# Editing an antibody against nitrogen regulatory protein P-II 1

Target, nitrogen regulatory protein P-II 1 from Aquificota: MRMIIAYVNPEKVWDLKKKLFEIGAPGMSIDNFLGIGKPMAKYKEIMEKHGAIPKFFPKTRVEIVCEDEEVDEIVTAIVTTCKTGNYGDGKIFVLPVENAIRIRTGETGKDALR

Starting antibody Fv, with heavy chain (HC) and light chain (LC) each numbered sequentially: VH: QVQLQQPGAELVKPGASVKLSCKASGYTFTSYIINWVKQRPGQGLEWIGNIYPPSGSTNYNEKFKRKATLTVDTSSSTAYMQLSSLTSDDSAVYYCVRTKPLRHNDFYWGQGTLVTVSA VL: DIVMTQAAPSVSVTPGESVSISCRSSKSLVLPLGNTMLYWFLQRPGQSPQLLIYRASNRYSGVPDRFSGSGSGTAFTLRISRVEAEDVGVYYCLQIVDTTYTFGAGTKLELK

In silico complex, binder last:
């Protein structure tokens, strides 16, 4: 089992939700987030244009827990939906998940993900 | 066991439409994607598109977007493909094919429906 | 948008010998985490296609171990050792990247 954590531009969230639903992805949770990246060219551009320290930018954090075999196709869906080619498109992290427990039934492991 | 039942043949006239059926049994219909594949006589396989029954969401090969319409009836566990404005180029065997979403490690093929477009 | 090429329309092999069938893609079939979305099917005369190999190198359940798949990126090979009469048919490669599916044109296996 894996957890996919994606930080994507908020304007892409509707398209991503639609895409994940179309491909049968498991449930997703979202949260509003503020972030700042480290691209040197972007900081130089901001300082030259505005004369100020770079701001935090809004991102939507998307969380999906899935089986190992599903990860690569879900990651592909996130990348293809959210990519613009510009700085600030976001990042995806993939974390191991030791176990999952359905609160209602006590089901564990992958049975809890269905 | 798993079955995807398709009519053996359909004879249709040029310019008409036909609605091909694929009746599923032996598994949970709403847990799998249904794909449709075309094979003209003596030719290779072409993917037309697919449908995910719980949502009705479809993906189409661009070549077939104006030719084919995919639908499902979950109450009867049946997938449908409507082919419009038929020409002789549409004469082919049409397969329905079951795959598991996000895994693609298993494919179950129907026996195919031979569509013949003849004046 | 991905083009799948099986350069050989047919191959001939003496029963009991080995043969290889090639497939190439116009783009890499490797997903971001390393899975290669390349599949091999056999269609025997008068039958529906059947899955032989999934994700480039994994034999499907019930497929004899004399079938093996290899390759990565854009170049793929299906190897059939100790070819038998039941192996006659057309072999297709398939890609499944970005919800789109594309078959190669097929390679017909014939016995000498």
């Amino acid at each position: 089992m894996r957890m996919i954590i994606a930080y994507v531009n908020p304007e892409k969230v509707w398209d991503l939700k639609k895409k994940l639903f179309e491909i049968g992805a498991p449930g997703m949770s979202i949260d509003n987030f503020l972030g700042i990246g480290k691209p040197m060219a972007k900081y130089k551009e901001i300082m030259e244009k505005h004369g100020a320290i770079p701001k935090f930018f809004p991102k939507t954090r998307v969380e999906i827990v899935c089986e190992d075999e599903e990860v690569d196709e879900i990651v592909t869906a996130i990348v293809t939906t959210c990519k613009t080619g510009n700085y600030g498109d976001g990042k995806i992290f993939v974390l191991p998940v030791e176990n999952a427990i359905r609160i209602r039934t006590g089901e564990t492991g992958k049975d809890a993900l269905r | 066991q798993v079955q995807l039942q398709q009519p053996g043949a359909e004879l249709v006239k040029p310019g008409a439409s036909v609605k091909l059926s694929c009746k599923a049994s032996g598994y949970t219909f709403t847990s799998y994607i249904i794909n449709w594949v075309k094979q003209r006589p003596g030719q290779g396989l072409e993917w037309i598109g697919n449908i995910y029954p719980p949502s009705g969401s479809t993906n189409y090969n661009e070549k077939f977007k104006r030719k084919a319409t995919l639908t499902v009836d979950t109450s009867s566990s049946t997938a449908y493909m409507q082919l419009s404005s038929l020409t002789s180029d549409d004469s082919a065997v049409y397969y329905c094919v079951r795959t598991k979403p996000l895994r693609h490690n298993d494919f179950y093929w129907g026996q195919g429906t031979l569509v013949t477009v003849s004046a | 948008d991905i083009v799948m090429t099986q350069a050989a329309p047919s191959v001939s092999v003496t029963p009991g010998e080995s043969v290889s069938i090639s497939c190439r893609s116009s783009k890499s079939l490797v997903l971001p985490l390393g899975n290669t979305m390349l599949y091999w099917f056999l269609q025997r005369p008068g039958q529906s296609p059947q899955l032989l190999i999934y994700r480039a190198s994994n034999r499907y359940s019930g497929v004899p171990d004399r079938f093996s798949g290899s390759g990565s990126g854009t170049a793929f090979t299906l190897r059939i050792s100790r070819v038998e009469a039941e192996d006659v048919g057309v072999y297709y490669c398939l890609q499944i990247v970005d919800t789109t599916y594309t078959f190669g044109a097929g390679t017909k296996l014939e016995l000498k």

Every structure and binding outcome here is a computed prediction, with no experimental measurement behind it.

## 1. HC P54F and LC T99F

HC P54, in CDR-H2, has no steady target contact, while LC T99, in CDR-L3, grazes target K19 and I23. What's the predicted binding verdict on two phenylalanines?

Result: Favorable, with stronger predicted binding. This candidate becomes the running best. HC F54 rests against target F21, and LC F99 against I23. Larger rings probably reach nonpolar surface that was left exposed, though neither edit can be credited alone.

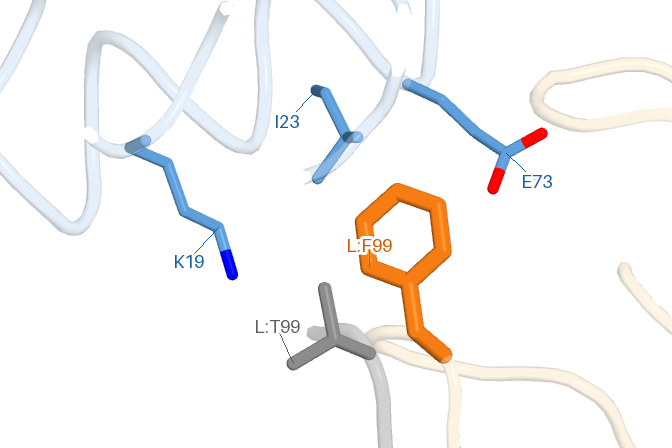
LC T99F beside target K19, I23 and E73, with the old side chain gray, the new one orange and target residues blue. These views use one predicted model apiece and draw its polar contacts as dashes; some don't hold up in repeat predictions, and the text doesn't count them.

## 2. LC L31A

LC L31, in CDR-L1, lies against the target helix at D72 and E73. What does alanine do to predicted affinity?

Result: It lowers it, so leucine stays. Alanine touches only target D72, and LC G34 loses its backbone hydrogen bond to that residue. Leucine's bulk likely helps seat the loop.

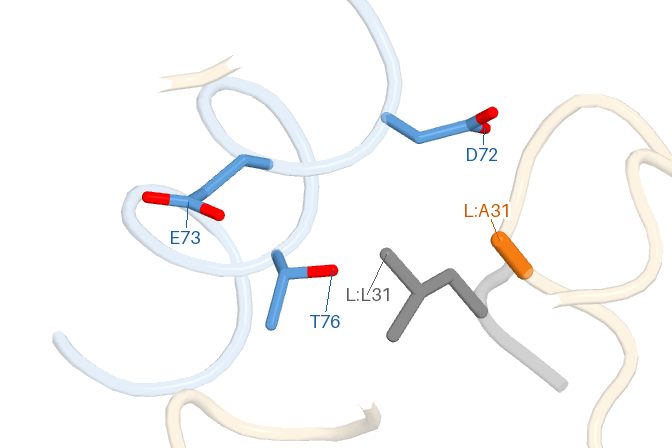
LC L31A beside target D72, E73 and T76.

## 3. HC F54Y and HC L102H

HC F54 touches target F21. HC L102, in CDR-H3, nestles among target I23, A25, E70, E73 and I74. Does the model find this candidate stickier?

Result: No, less sticky, and both edits are dropped. Tyrosine has no steady contact. Histidine hydrogen-bonds to the backbone of target I23, G24 and A25 but leaves E73 and I74. The new bonds may not repay the lost nonpolar packing.

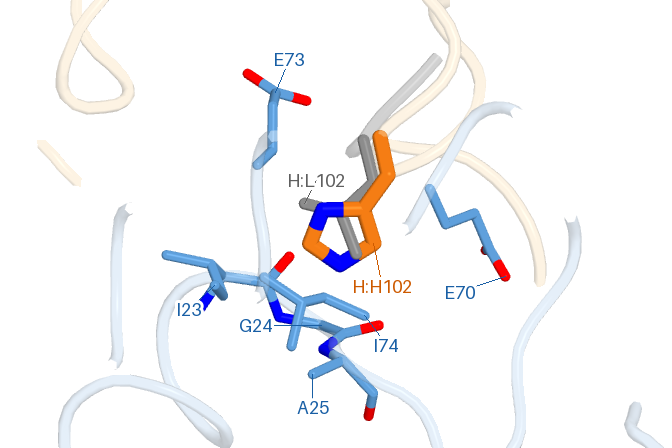
HC L102H beside target I23, G24, A25, E70, E73 and I74.

## 4. HC R103T and LC N35L

HC R103, in CDR-H3, forms a salt bridge with target E67 and touches E69. LC N35, in CDR-L1, hydrogen-bonds to target D72 through both backbone and side chain. What's the computed verdict?

Result: Unfavorable, with weaker predicted binding, so neither is kept. Threonine touches only target E69, and leucine loses the side-chain bond to D72. Each edit removes a partner for an acidic group, so either could be responsible.

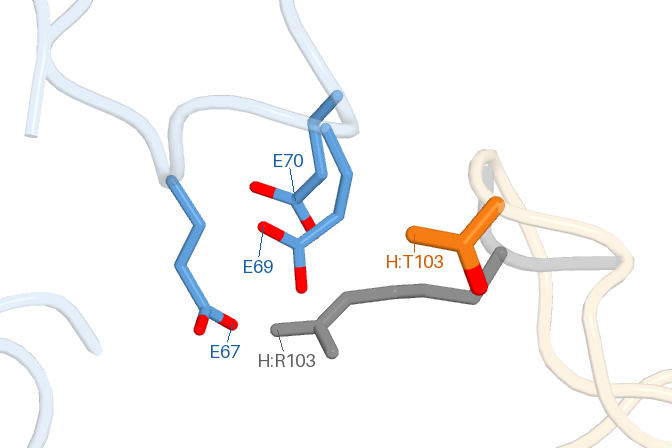
HC R103T beside target E67, E69 and E70.

## 5. HC P101F

HC P101, in CDR-H3, only brushes target I23. What does phenylalanine do to modelled affinity?

Result: It lowers it, and proline remains. The ring settles against target I23, and further contacts appear with E73 and A77, so contacts don't explain the decline. Proline's rigidity may help shape the loop.

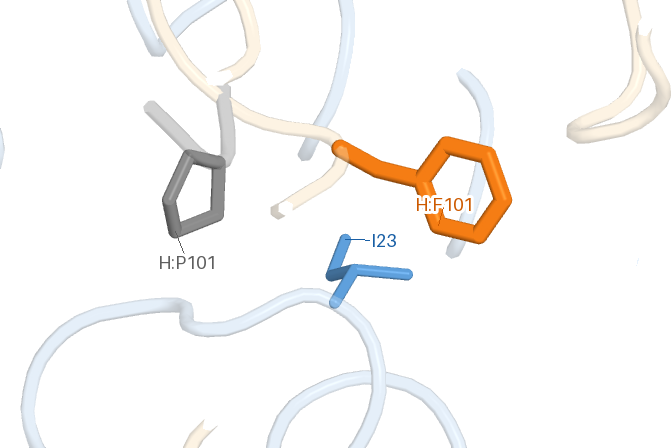
HC P101F beside target I23.

## 6. LC R55Q

LC R55, in CDR-L2, makes glancing contact with target E69. Is the binder predicted to be stickier with glutamine?

Result: No, about equally sticky, and arginine stays. Glutamine has no steady contact, suggesting that this positive charge contributes little here.

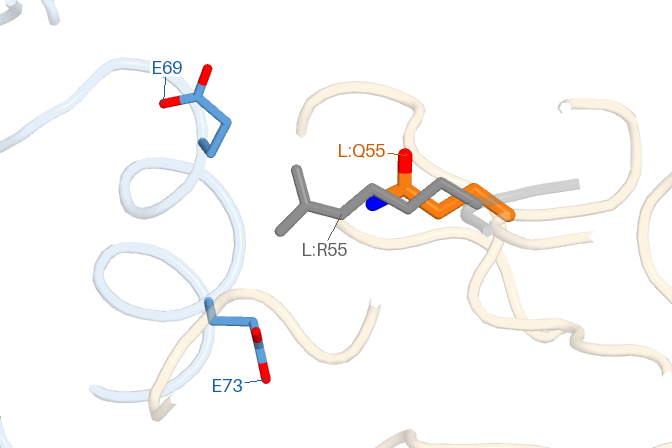
LC R55Q beside target E69 and E73.

## 7. LC L33I

LC L33, in CDR-L1, presses against target V71 and D72, and its backbone hydrogen-bonds to D72. What's the predicted verdict on its isomer?

Result: Strongly unfavorable, with much weaker predicted binding, and the edit is discarded. The complex cannot be modelled reliably, so any explanation is tentative. Isoleucine branches closer to the backbone, which may disturb a fit that depends on leucine's shape.

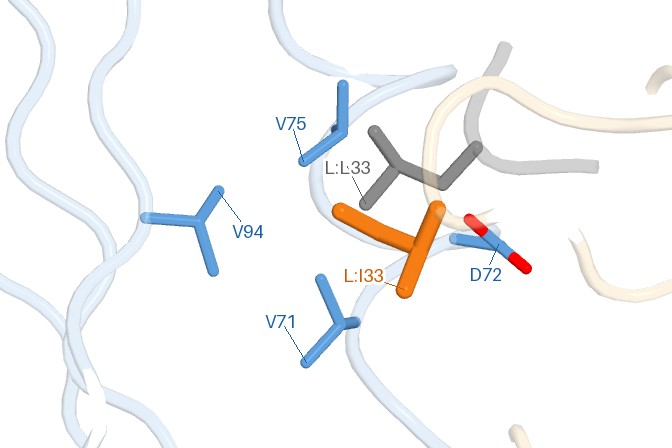
LC L33I beside target V71, D72, V75 and V94.

## 8. LC N35T

LC N35 touches target D72 and hydrogen-bonds to it through backbone and side chain. What does threonine do to computed affinity?

Result: It raises it, and LC N35T joins the running best. Threonine makes the same kinds of contact, while LC L33 slips off target V71, so contacts don't explain the gain. A compact hydroxyl-bearing side chain may simply meet the carboxylate more comfortably.

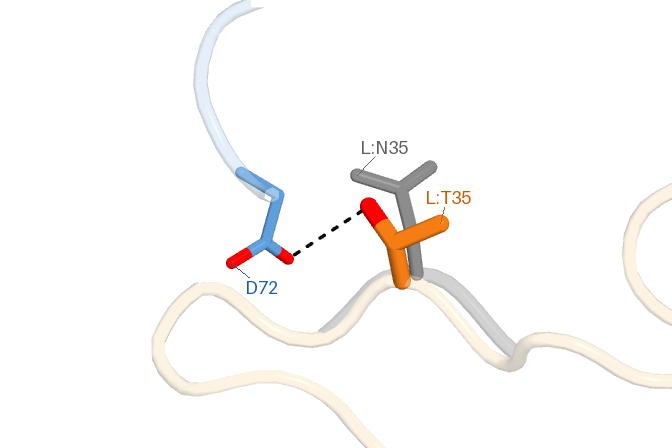
LC N35T beside target D72.

## 9. LC L33D

LC L33 now touches target D72 and retains its backbone bond there. Does aspartate make the modelled binder stickier?

Result: No, far less sticky, so leucine stays. The model finds no trustworthy binding arrangement. Losing leucine's shape may be enough, and a negative charge beside target D72 could add repulsion.

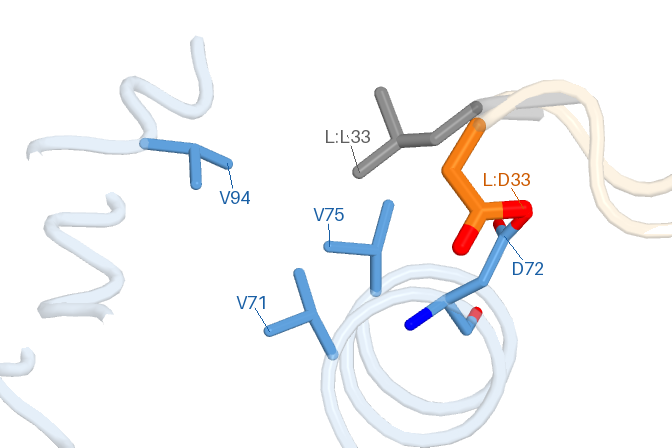
LC L33D, laid onto the earlier design's pose, beside target V71, D72, V75 and V94.

## 10. LC L33S and LC R55K

LC L33 sits against target D72, and LC R55 now hydrogen-bonds to the backbone of target E69. What's the predicted verdict on this pair?

Result: Strongly unfavorable, with much weaker predicted binding. Neither is kept. Serine trades the backbone bond to target D72 for a side-chain bond, lysine forms a salt bridge with D72, and HC F54 leaves F21. Earlier candidates make losing LC L33 the likelier cause, though this one cannot separate the edits.

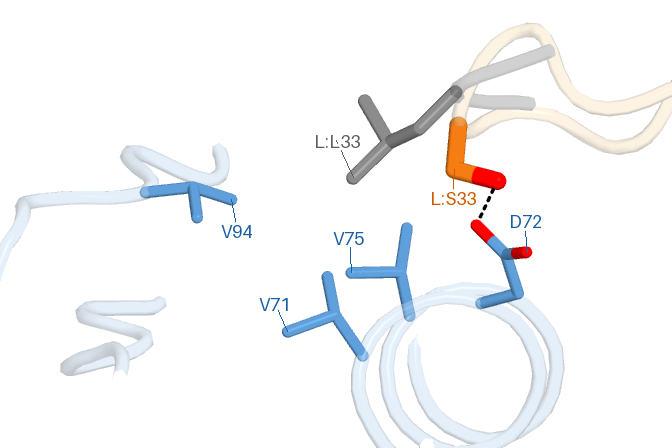
LC L33S beside target V71, D72, V75 and V94.

## 11. LC P32I

LC P32, in CDR-L1, lies on target V75 and T76. What does isoleucine do to predicted affinity?

Result: It raises it, and LC P32I enters the running best. Isoleucine keeps both contacts, reaches target V79, and makes backbone hydrogen bonds to D72 and T76. LC D98 also gains a salt bridge with target K19. Replacing proline frees a backbone NH and extends the nonpolar side chain, and both plausibly help.

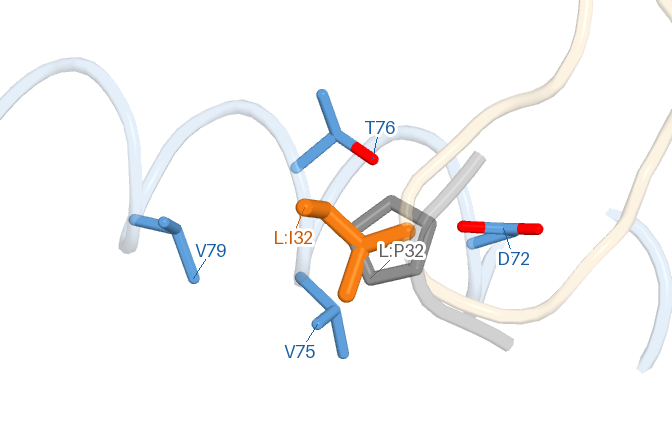
LC P32I beside target D72, V75, T76 and V79.

## 12. LC L31S and LC L33Y

LC L31 now touches target D72, E73 and T76. LC L33 touches D72 and V75, with its backbone bond to D72. Is this candidate predicted to be stickier?

Result: No, far less sticky, and both leucines remain. Serine hydrogen-bonds to target D72 but gives up leucine's packing. Tyrosine additionally reaches target V71 and V94, yet LC positions 32 and 33 lose their backbone bonds to D72. Together, the edits probably unseat the loop.

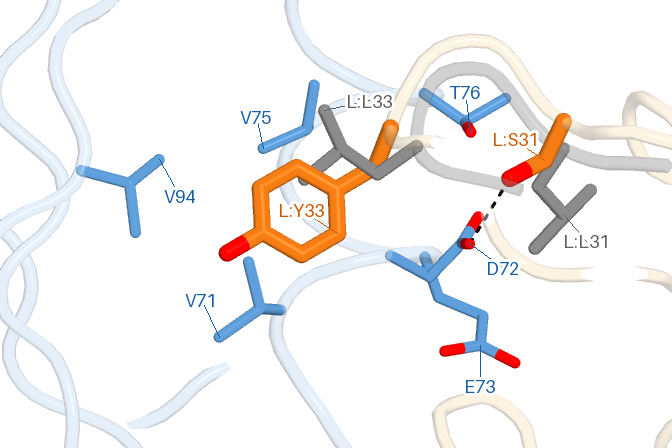
LC L31S and LC L33Y beside target V71, D72, E73, V75, T76 and V94.

## 13. HC K100E and LC I32H

HC K100, in CDR-H3, sits near the like charge of target R114. LC I32 covers target V75, T76 and V79, with backbone bonds to D72 and T76. What's the computed verdict?

Result: Strongly unfavorable, with much weaker predicted binding, so both are dropped. Glutamate finds no steady partner. Histidine hydrogen-bonds to target D72 and T76 but packs only against V79. Lost nonpolar contact may be to blame, as may added negative charge near an acidic surface.

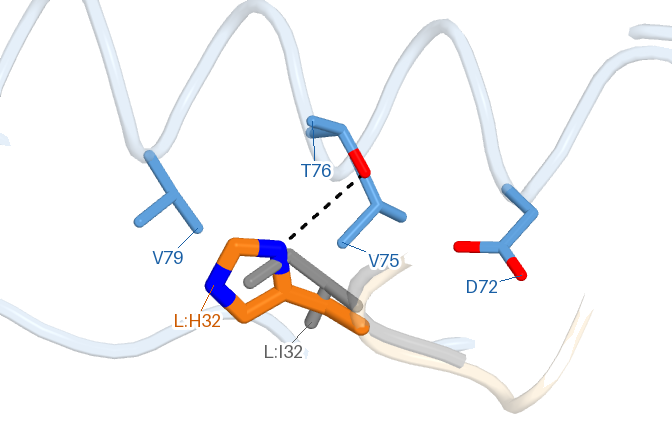
LC I32H beside target D72, V75, T76 and V79.

## 14. LC N58K

LC N58, in CDR-L2, has no steady target contact. What does lysine do to modelled affinity?

Result: Nothing meaningful; predicted affinity holds steady, and the edit is not kept. Lysine also makes no lasting contact, probably lying too far from the target's acids to help.

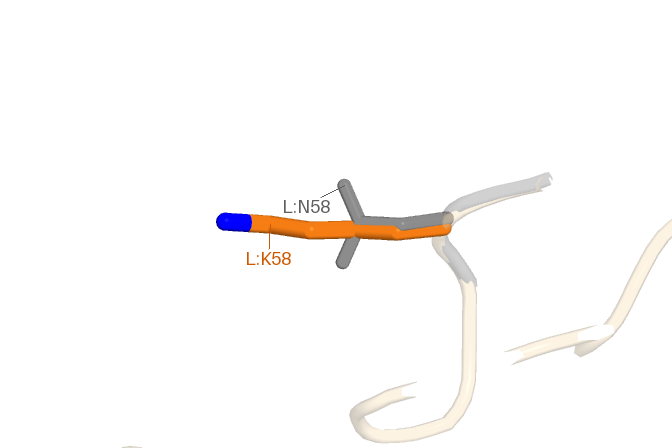
LC N58K, with no target residue close enough to draw.

## 15. HC Y52W

HC Y52, in CDR-H2, rests on target G24. Does tryptophan make the modelled binder stickier?

Result: No, about equally sticky, and tyrosine stays. Tryptophan rests on the same glycine, suggesting that either ring covers this spot adequately.

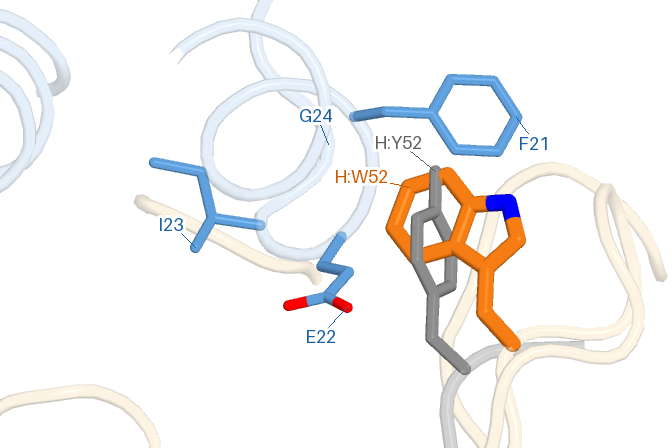
HC Y52W beside target F21, E22, I23 and G24.

## 16. HC R103K and LC L33T

HC R103 forms a salt bridge with target E67. LC L33 touches target D72 and V75 and bonds to D72 through its backbone. What's the predicted verdict?

Result: Strongly unfavorable, with much weaker predicted binding. Neither carries forward. Lysine preserves the salt bridge. Threonine bonds to target D72 through its side chain, but LC positions 32 and 33 lose their backbone bonds. Suspicion again falls on replacing the leucine, although lysine is not tested alone.

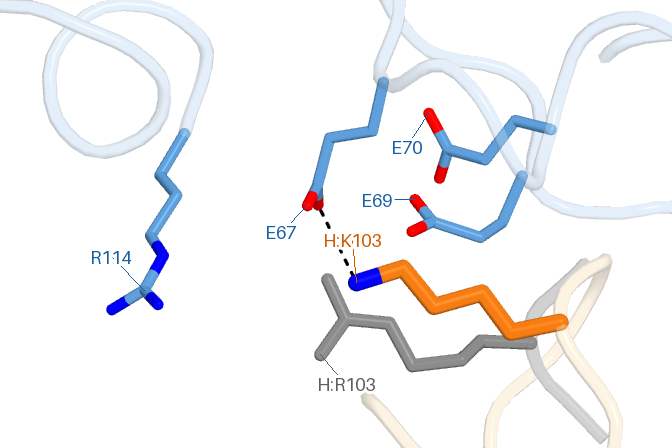
HC R103K beside target E67, E69, E70 and R114.

## 17. HC D106E

HC D106, in CDR-H3, has no steady target contact. What does glutamate do to computed affinity?

Result: Nothing meaningful, so aspartate remains. The longer side chain keeps its charge and still finds no partner, which likely explains the unchanged prediction.

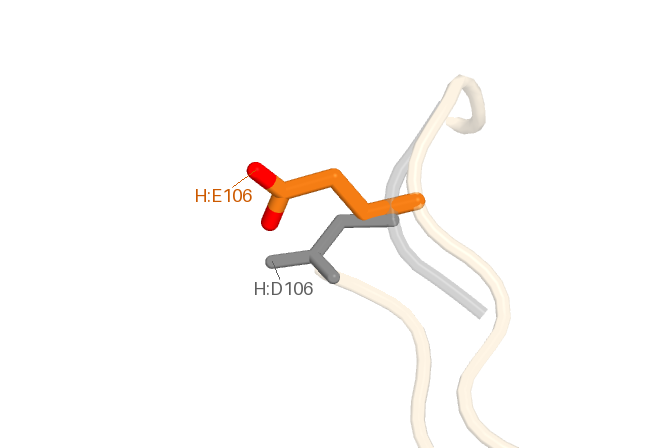
HC D106E, with no target residue close enough to draw.

## What this target wants

The overall best is candidate 11, carrying HC P54F, LC T99F, LC N35T and LC P32I. Its interface is confidently modelled, and its predicted binding is far stronger than the starting design's.

Final sequence: VH: QVQLQQPGAELVKPGASVKLSCKASGYTFTSYIINWVKQRPGQGLEWIGNIYPFSGSTNYNEKFKRKATLTVDTSSSTAYMQLSSLTSDDSAVYYCVRTKPLRHNDFYWGQGTLVTVSA VL: DIVMTQAAPSVSVTPGESVSISCRSSKSLVLILGTTMLYWFLQRPGQSPQLLIYRASNRYSGVPDRFSGSGSGTAFTLRISRVEAEDVGVYYCLQIVDFTYTFGAGTKLELK

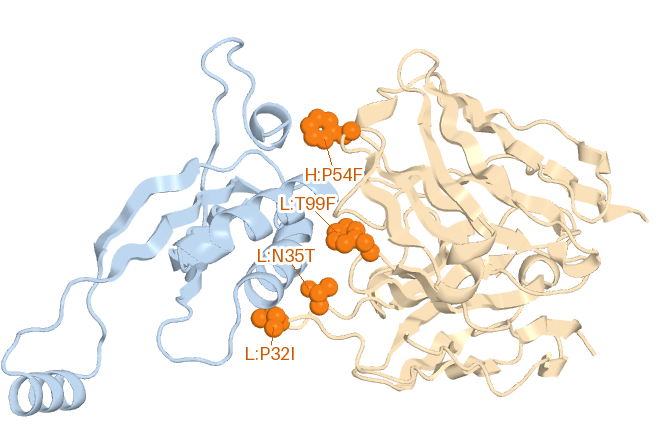
The whole final complex, with the target pale blue, the binder pale orange and side chains that differ from the start as orange spheres.

The predictions favor a CDR-L1 that fits closely along the target helix from D72 to V79. That means leucine at LC 31 and 33, nonpolar isoleucine at LC 32, and small, hydrogen-bonding threonine at LC 35, with the backbone of LC 32 through 35 bonding to target D72.

Around target F21, I23 and I74, they favor nonpolar coverage from HC F54, LC F99 and HC L102, with proline retained at HC 101. Positively charged HC R103 pairs with target E67. Evidence for all of these but the proline comes from paired edits, so individual contributions remain uncertain.

Above all, the predictions argue against replacing LC L33, since every candidate that does so fares far worse. They also discourage shrinking LC L31 or trading nonpolar packing and backbone bonds for new polar side-chain contacts. The single edits tried at HC 52, HC 106, LC 55 and LC 58 offer no predicted gain.